# A nanobody against 8-amino-7-oxononanoate synthase

The surface that this nanobody (VHH) covered on *Mycobacterium* 8-amino-7-oxononanoate synthase centred on a helix mixing acidic and hydrophobic side chains, with loops alongside.

Target sequence: MNTTRGPDVIVPAAPRQRATGRPALVEHLRRLRENATLFASLAREAGIDARDSDANTIPCIVGSSITALRLSDALLRRGIYADPVLFPAVAEDQARLRFFVTSCHSFEQIRMMVNALAEELELLNGVRRALDLEPAGDEAGGLIHQPGADV

Starting binder: EVQLVESGGGVVQPGGSLRLSCAASGFTFDNGAMYWYRQAAGIERELIAAITYSGYKVYVDSVKGRFTISRDNSENTMYLQMNSLRAEDTGLYYCARPNKPYGASYDYSDEDYSWGQGTLVTVSS

Here is the predicted structure of the unmutated complex.
Amino acid sequence: MNTTRGPDVIVPAAPRQRATGRPALVEHLRRLRENATLFASLAREAGIDARDSDANTIPCIVGSSITALRLSDALLRRGIYADPVLFPAVAEDQARLRFFVTSCHSFEQIRMMVNALAEELELLNGVRRALDLEPAGDEAGGLIHQPGADV
Amino acid sequence: EVQLVESGGGVVQPGGSLRLSCAASGFTFDNGAMYWYRQAAGIERELIAAITYSGYKVYVDSVKGRFTISRDNSENTMYLQMNSLRAEDTGLYYCARPNKPYGASYDYSDEDYSWGQGTLVTVSS
């Protein structure tokens, strides 16, 4: 264990109020890491294959490219942007959604994003629904019908 | 232990309305989606509507605009308001919900859902 005084305390000749960039940036990055960790933890608790974050994105493996595209569209209708990564950038059964997490996200916002993903996965993977369900305003999309846009 | 009890079926003339209910009890988790299926004579059971715990709703084309699904999470009860009923809506109406929490890698089968006994809707011709 390091026996020196508390880390990060740098006291130059003049007592210093907060430096404009460095302490704020350190806190920003700390919160970003906390929020990314929270997202991944909540996703895994919901049974979602969340991979290690890359800076501000958390990839969630969702299966086929068609699944990723339908989930991305369904989440967007809920106000959640998730970037699909599809074949051939990844293997066909390894399509994923990348979620963007910021230092400004609250716990509740992160929980809401993960819950929406879990709900849309539940709907998409439910018994026999892929062929018969069609979106209408407040609904998840079907594989064979264009939601909402054709009103 | 776990139970789904449908009610509200009956005989109605074309153009009429019925409201179905499905009361759920005994489940170990509360946040599952709930589903309405129907089965006409000689046909496989078909999904007609679903509602997530947060209230997001999906319907098949044949019932859009005529049926409204809803749920009351505090009572663990789901409803189906059926308006402008047609002869082809005749059938046995089942509710279903998952009996274990969703996992993203699961491909759910019929045995991963709990089913009610069904309530009969007859639209007289």
């Amino acid at each position: 264990m390091n026996t020196t005084r508390g880390p990060d305390v740098i006291v130059p000749a003049a007592p210093r109020q907060r430096a404009t960039g460095r302490p704020a940036l350190v806190e920003h990055l700390r919160r970003l890491r906390e929020n990314a960790t929270l997202f991944a933890s909540l996703a895994r608790e919901a049974g979602i294959d969340a991979r290690d974050s890359d800076a501000n994105t958390i990839p969630c493996i969702v299966g086929s490219s068609i699944t990723a595209l339908r989930l991305s569209d369904a989440l967007l209708r809920r106000g959640i942007y998730a970037d699909p990564v599809l074949f051939p950038a990844v293997a066909e059964d390894q399509a994923r959604l990348r979620f963007f997490v910021t230092s400004c996200h609250s716990f509740e916002q992160i929980r809401m994003m993960v819950n929406a993903l879990a709900e849309e996965l539940e709907l998409l993977n439910g018994v026999r629904r892929a062929l018969d369900l069609e979106p209408a305003g407040d609904e998840a999309g079907g594989l064979i019908h264009q939601p909402g846009a054709d009103v | 232990e776990v139970q789904l009890v449908e009610s509200g079926g009956g005989v109605v003339q074309p153009g009429g309305s019925l409201r179905l209910s499905c009361a759920a009890s005994g489940f170990t988790f509360d946040n599952g989606a709930m589903y309405w299926y129907r089965q006409a004579a000689g046909i496989e059971r078909e999904l007609i509507a679903a509602i997530t715990y947060s209230g997001y709703k999906v319907y098949v084309d044949s019932v859009k605009g005529r049926f409204t699904i809803s749920r009351d999470n505090s009572e663990n009860t789901m409803y189906l308001q059926m308006n402008s009923l047609r002869a082809e809506d005749t059938g046995l109406y089942y509710c279903a919900r998952p009996n274990k929490p969703y996992g993203a890698s699961y491909d759910y089968s019929d045995e991963d859902y709990s089913w009610g006994q069904g309530t009969l809707v007859t639209v007289s011709s």

All structures and effects on binding were computational predictions, not measurements. Numbering runs sequentially along each chain, without an antibody scheme.

Initially, binder Ala33 in CDR1 met target Glu122, while Thr52 and Ser54 in CDR2 hydrogen-bonded to target Glu119. CDR3 reached target Ile48, and the framework lay against target Leu133 and Glu134. Each variant was compared with the baseline, the best design up to that point.

## 1. Y102R+Y108S

What Y102R+Y108S did, basically, was leave predicted binding about as it was. In CDR3, Tyr102 had rested on target Leu121 and Glu122; arginine kept the latter contact, adding a salt bridge to Glu119 and a hydrogen bond to Asn115. Binder Ser108 hydrogen-bonded to target Asn125 and Arg129, where tyrosine had only grazed Asn125. The pose shifted, but the added polar contacts brought no net benefit, and the baseline stood.

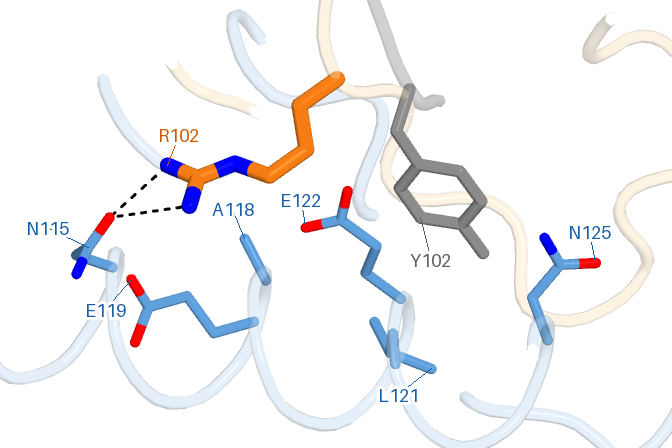
Y102R near target Asn115, Glu119 and Glu122, with the old side chain gray, the new one orange and target residues blue. In every panel, a dashed line is a polar contact in that particular model; some don't hold up in repeat predictions, and the text doesn't count them.

## 2. K57Y+A104S

The K57Y+A104S form was predicted to grip the target more tightly. In CDR2, Lys57 had lacked a steady partner; in a shifted pose, tyrosine paired backbones with target Gln146, hydrogen-bonded to the Pro147 backbone and lay against Pro147 and Gly148. Binder Ser104 retained alanine's contact with target Ile48 and added a backbone bond to Gly47. Either mutation could have helped, and both entered the baseline.

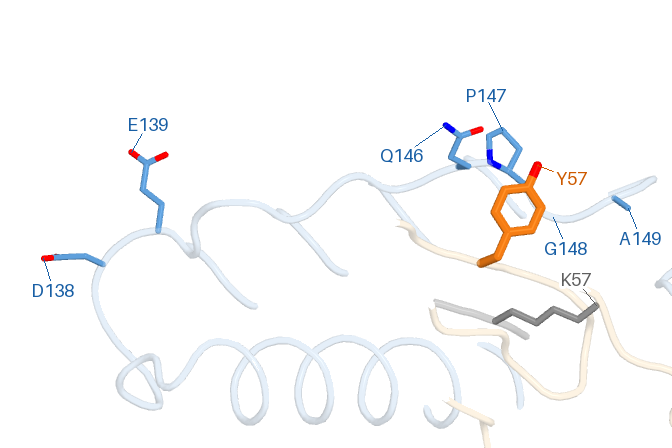
K57Y beside target Gln146, Pro147 and Gly148.

## 3. Y57R

Following Y57R, the nanobody was expected to bind more weakly. Arginine rested on target Gln146 but lost tyrosine's hydrogen bonds to that loop. As the pose moved, binder Ser54 gained a bond to target Arg78, while binder Tyr37 and Val58 parted from target Ala130 and His145, respectively. Tyrosine was retained; its ring probably helped align the two backbones.

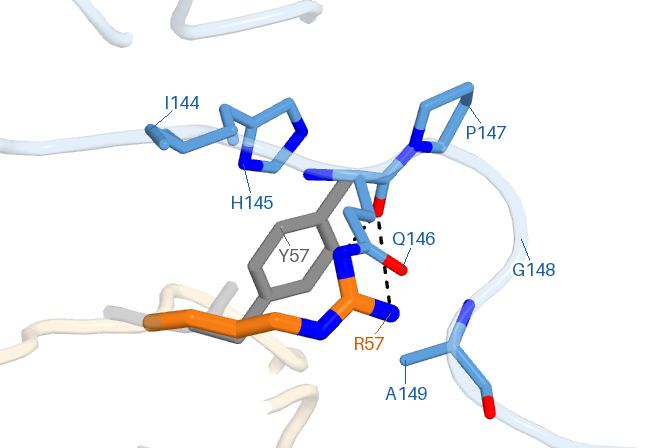
Y57R beside target His145, Gln146 and Pro147.

## 4. Y35V+G103R

Predicted affinity for Y35V+G103R went down. In CDR1, Tyr35 had hydrogen-bonded to the backbone of target Glu122 and covered Gly126; the shorter valine made no lasting contact. Binder Arg103, like glycine before it, only skimmed the target around Gly47. Losing tyrosine's reach and hydroxyl was a plausible, though unisolated, cause. Neither mutation was kept.

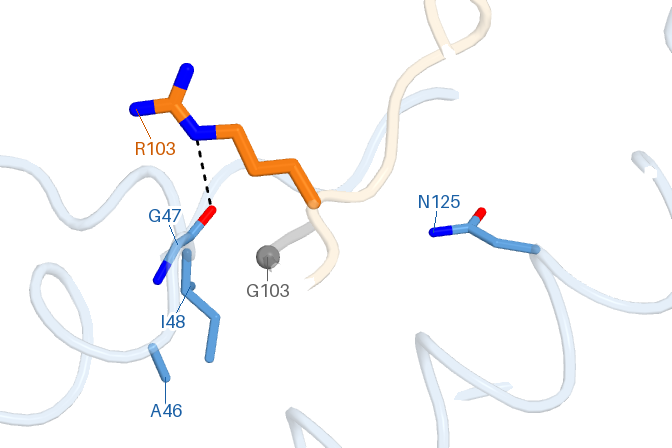
G103R near target Ala46, Gly47, Ile48 and Asn125.

## 5. A33V+Y102L

What A33V+Y102L did was boost predicted binding. Binder Val33 preserved alanine's backbone bond and packing with target Glu122, and its larger hydrophobic side chain also reached Leu123. Binder Leu102 remained as peripheral as the tyrosine had become. The pose shifted, engaging binder Tyr53, Pro98 and Pro101 with target Glu119, Glu122 and Ala46, respectively, although binder Val58 left target His145. Both mutations were carried forward.

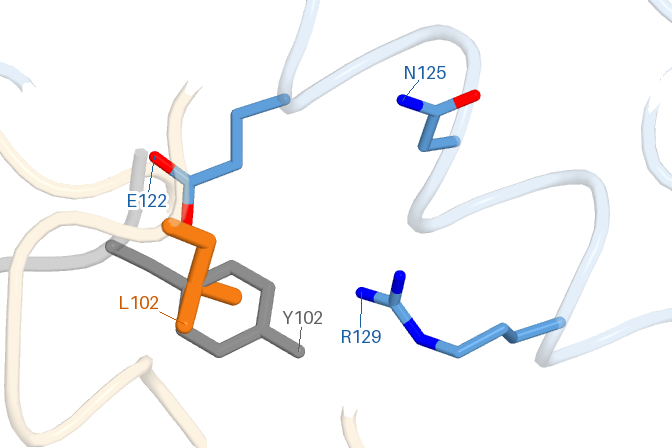
Y102L near target Glu122, Asn125 and Arg129.

## 6. Y108E

The Y108E form was modelled as gripping far less tightly and was discarded. Binder Tyr108 had lain against target Arg129, which glutamate scarcely reached despite its complementary charge. Contacts with target Glu119, Ala46 and Ile61 also disappeared, suggesting that the ring supported the wider interface.

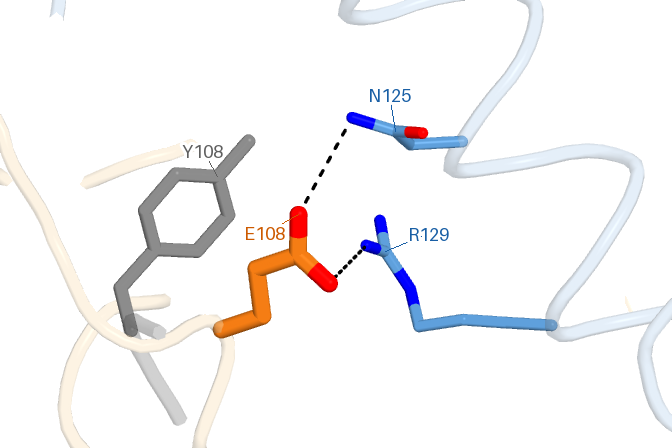
Y108E near target Asn125 and Arg129, with the old binder laid onto the new pose.

## 7. S105N+E111D

Following S105N+E111D, computed binding was stronger, and both CDR3 mutations joined the baseline. Binder position 105 exchanged a glancing contact with target Asn125 for one with Gly47, while neither acid at binder position 111 engaged the target steadily. Binder Gly103 even lost its backbone bond to target Ala46. The contacts did not explain the gain.

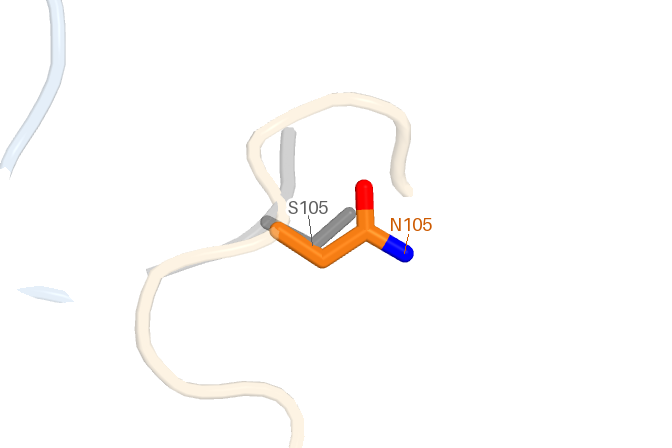
S105N, with no target residue close enough to be drawn.

## 8. T52W

Predicted affinity for T52W fell sharply. Binder Thr52 had fitted against target Glu119 and Leu123; tryptophan kept both and added packing and a hydrogen bond with Glu122. However, the pose moved. Despite further CDR2 contacts, binder Val33 lost its bond to target Glu122 and its contact with Leu123, and framework Leu47 left target Ala130. The indole was probably too bulky, and threonine stayed.

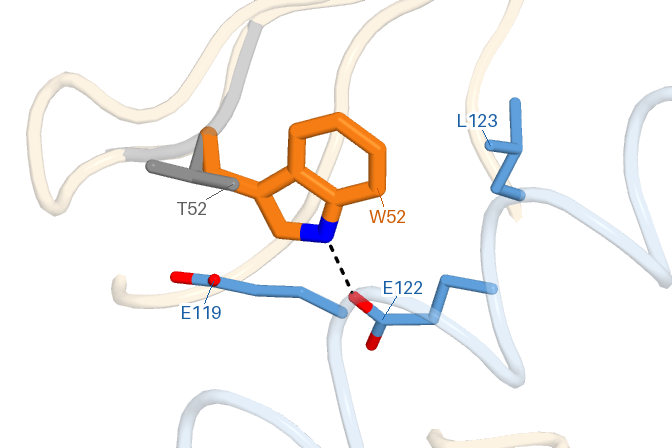
T52W against target Glu119, Glu122 and Leu123, with the old binder superimposed on the new pose.

## 9. Y57K+Y113L

What Y57K+Y113L did was greatly reduce predicted binding. Binder Tyr57 had by now settled against target His145, backbone bonded to backbone; lysine merely brushed Gln146. Binder position 113 was marginal near target Arg129 with either side chain, making the loss at 57 the likelier cause. The baseline was unchanged.

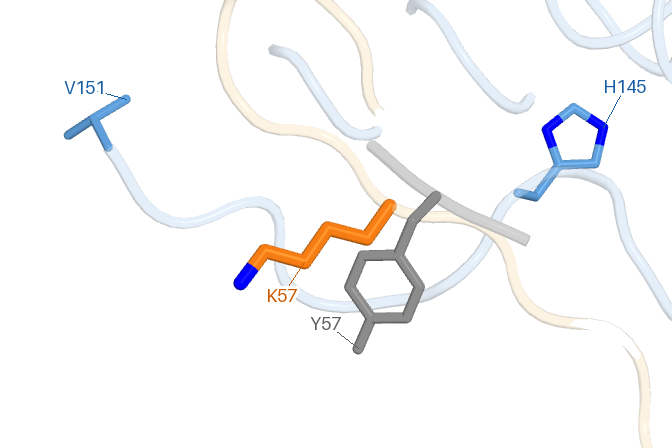
Y57K near target His145 and Val151.

## 10. T52S+Y57K

The T52S+Y57K form was predicted to hold the target much less tightly and was dropped. Lacking threonine's methyl group, binder Ser52 hardly met target Glu119 and Leu123. Binder Lys57 formed a salt bridge with target Asp150 but surrendered the His145 pairing. The new ion pair apparently could not offset these combined losses.

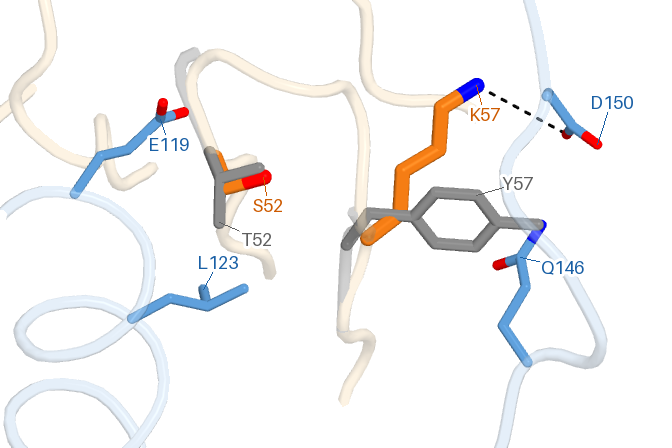
T52S+Y57K with target Glu119, Leu123, Gln146 and Asp150, the old binder overlaid on the new pose.

## 11. D112N

Following D112N, the nanobody was expected to bind more strongly, and this variant became the baseline. Neither side chain at this CDR3 position touched the target steadily. Nearby, binder Asn105 gained hydrogen bonds and packing with target Gly47, while binder Tyr106 left target Asn125. Removing the charge may have let CDR3 settle differently, or eased repulsion from an acidic surface.

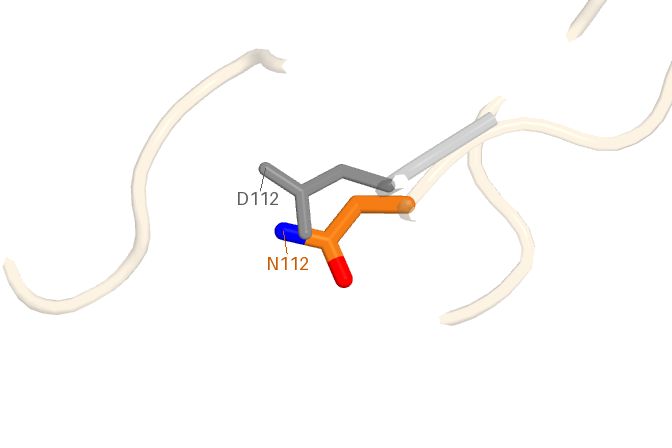
D112N, with no target residue near enough to show.

## 12. L102F+Y113R

Predicted affinity for L102F+Y113R dropped steeply. Binder Phe102 lay on target Glu122, where leucine had only grazed Ala46 and Gly47. Binder Arg113, replacing a lightly engaged tyrosine, brought positive charge close to target Arg129. Binder Tyr57 gained contact with target Pro147 but lost its His145 bond, and packing against target Leu131 and Ala46 was lost. Repulsion may have contributed; neither mutation was retained.

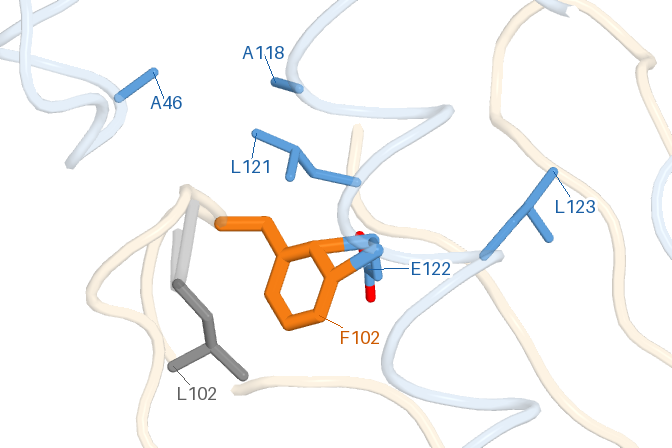
L102F near target Ala46, Leu121 and Glu122.

## 13. Y53F+S104A

What Y53F+S104A did was reduce computed binding, so the baseline stood. Binder Phe53 preserved tyrosine's backbone bond to target Glu119. Binder Ala104, however, lost serine's hydrogen bonds to the backbones of target Gly47, Asp49 and Ile61, and CDR2 lost contacts with target His145 and Val127. The serine hydroxyl seemed the more important loss, though it was not tested alone.

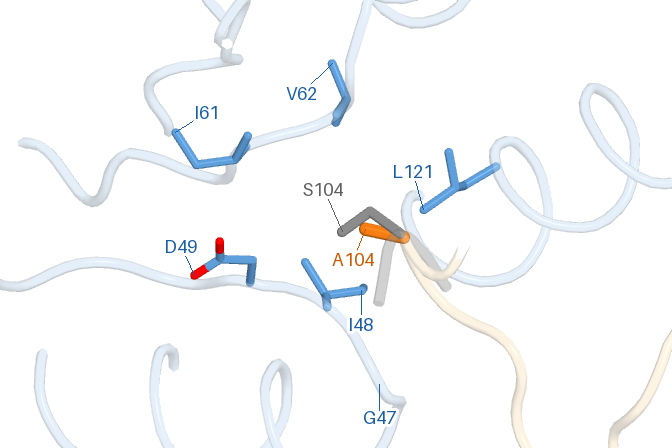
S104A among target Gly47, Ile48, Asp49 and Ile61.

## 14. L102D+Y113R

The L102D+Y113R form had a far weaker predicted grip and was set aside. Binder Leu102 and Tyr113 had touched the target only lightly, and the variant could not be placed reliably enough to assign new contacts. Repulsion from target Glu122 and Arg129, respectively, remained conjecture.

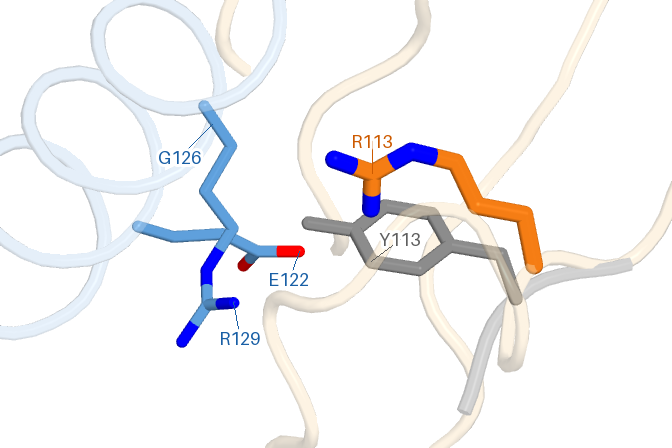
Y113R with target Glu122, Gly126 and Arg129.

## 15. Y108H

Following Y108H, modelled binding was much weaker. Binder Tyr108 had spanned target Glu122, Asn125, Gly126 and Arg129; histidine covered only Asn125 and Arg129. In the shifted pose, binder Leu102 gained helix contacts, but binder Val33 and Tyr57 lost their backbone bonds. Tyrosine was kept, its larger ring apparently better suited to bridging successive helical turns.

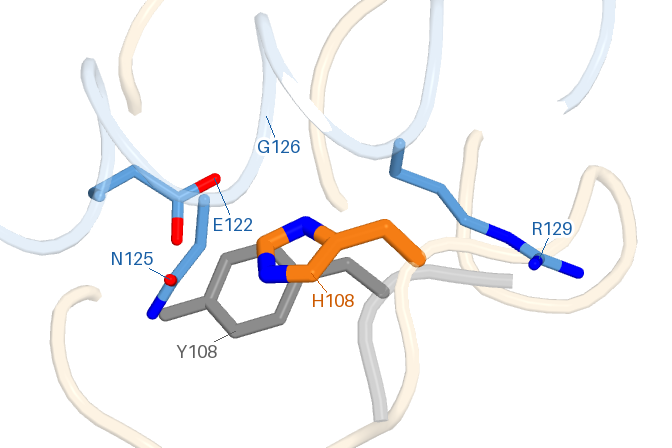
Y108H with target Glu122, Asn125, Gly126 and Arg129, the old binder laid onto the new pose.

## 16. Y35T+Y57Q

Predicted affinity for Y35T+Y57Q went down greatly, and the variant was rejected. The binder's tyrosines had bonded to the backbones of target Glu122 and His145, respectively; neither smaller, polar replacement held a steady contact. The pose shifted and packing against target Ala130, Leu131 and Gln146 was lost, consistent with one or both rings serving as anchors.

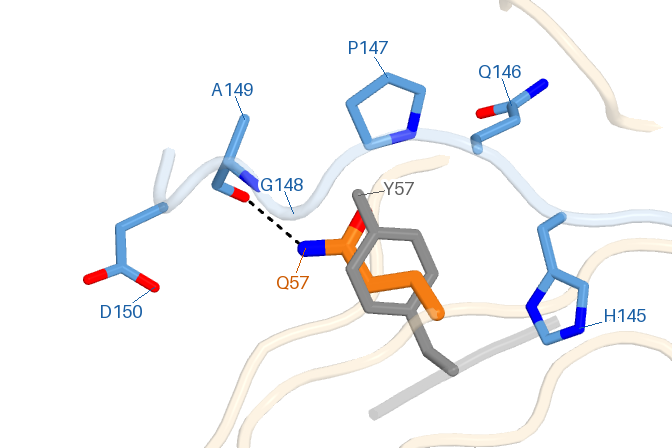
Y57Q near target His145, Gln146 and Pro147.

## The resulting design and the target's preferences

The best design was variant 11, carrying A33V+K57Y+Y102L+A104S+S105N+E111D+D112N. Its predicted binding was far better than that of the starting nanobody, and its interface was modelled with confidence.

Final binder: EVQLVESGGGVVQPGGSLRLSCAASGFTFDNGVMYWYRQAAGIERELIAAITYSGYYVYVDSVKGRFTISRDNSENTMYLQMNSLRAEDTGLYYCARPNKPLGSNYDYSDDNYSWGQGTLVTVSS

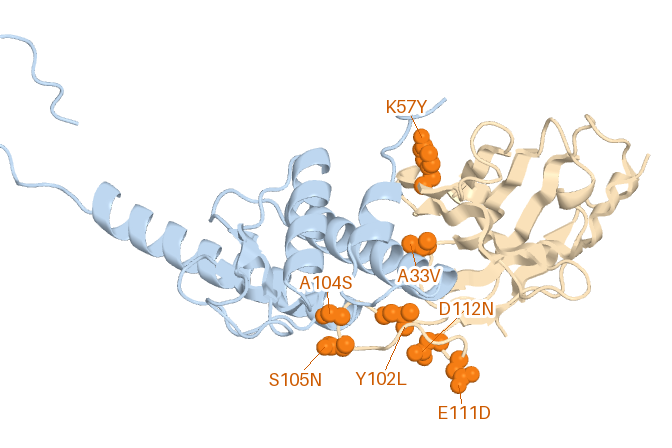
The whole final complex, with the target pale blue, the binder pale orange and side chains that differ from the start as orange spheres.

Along the target helix from Glu119 to Leu131, the predictions favored tyrosines at binder positions 35 and 108 and a compact threonine at 52, accompanied by a small hydrophobic valine at 33. For the flanking loops, they favored hydrogen bonds to the target backbone: binder Tyr57 beside target His145, and small polar binder residues, Ser104 and Asn105, beside target Gly47. Neutral asparagine was preferred to aspartate at binder position 112. Single mutations supported the choices at 52, 57, 108 and 112; the others rested on paired changes.

The predictions argued against replacing the binder's tyrosines at 35, 57 and 108, crowding position 52 and, less certainly, placing arginine at 113. On this charged surface, they favored aromatic packing and backbone hydrogen bonds over added salt bridges.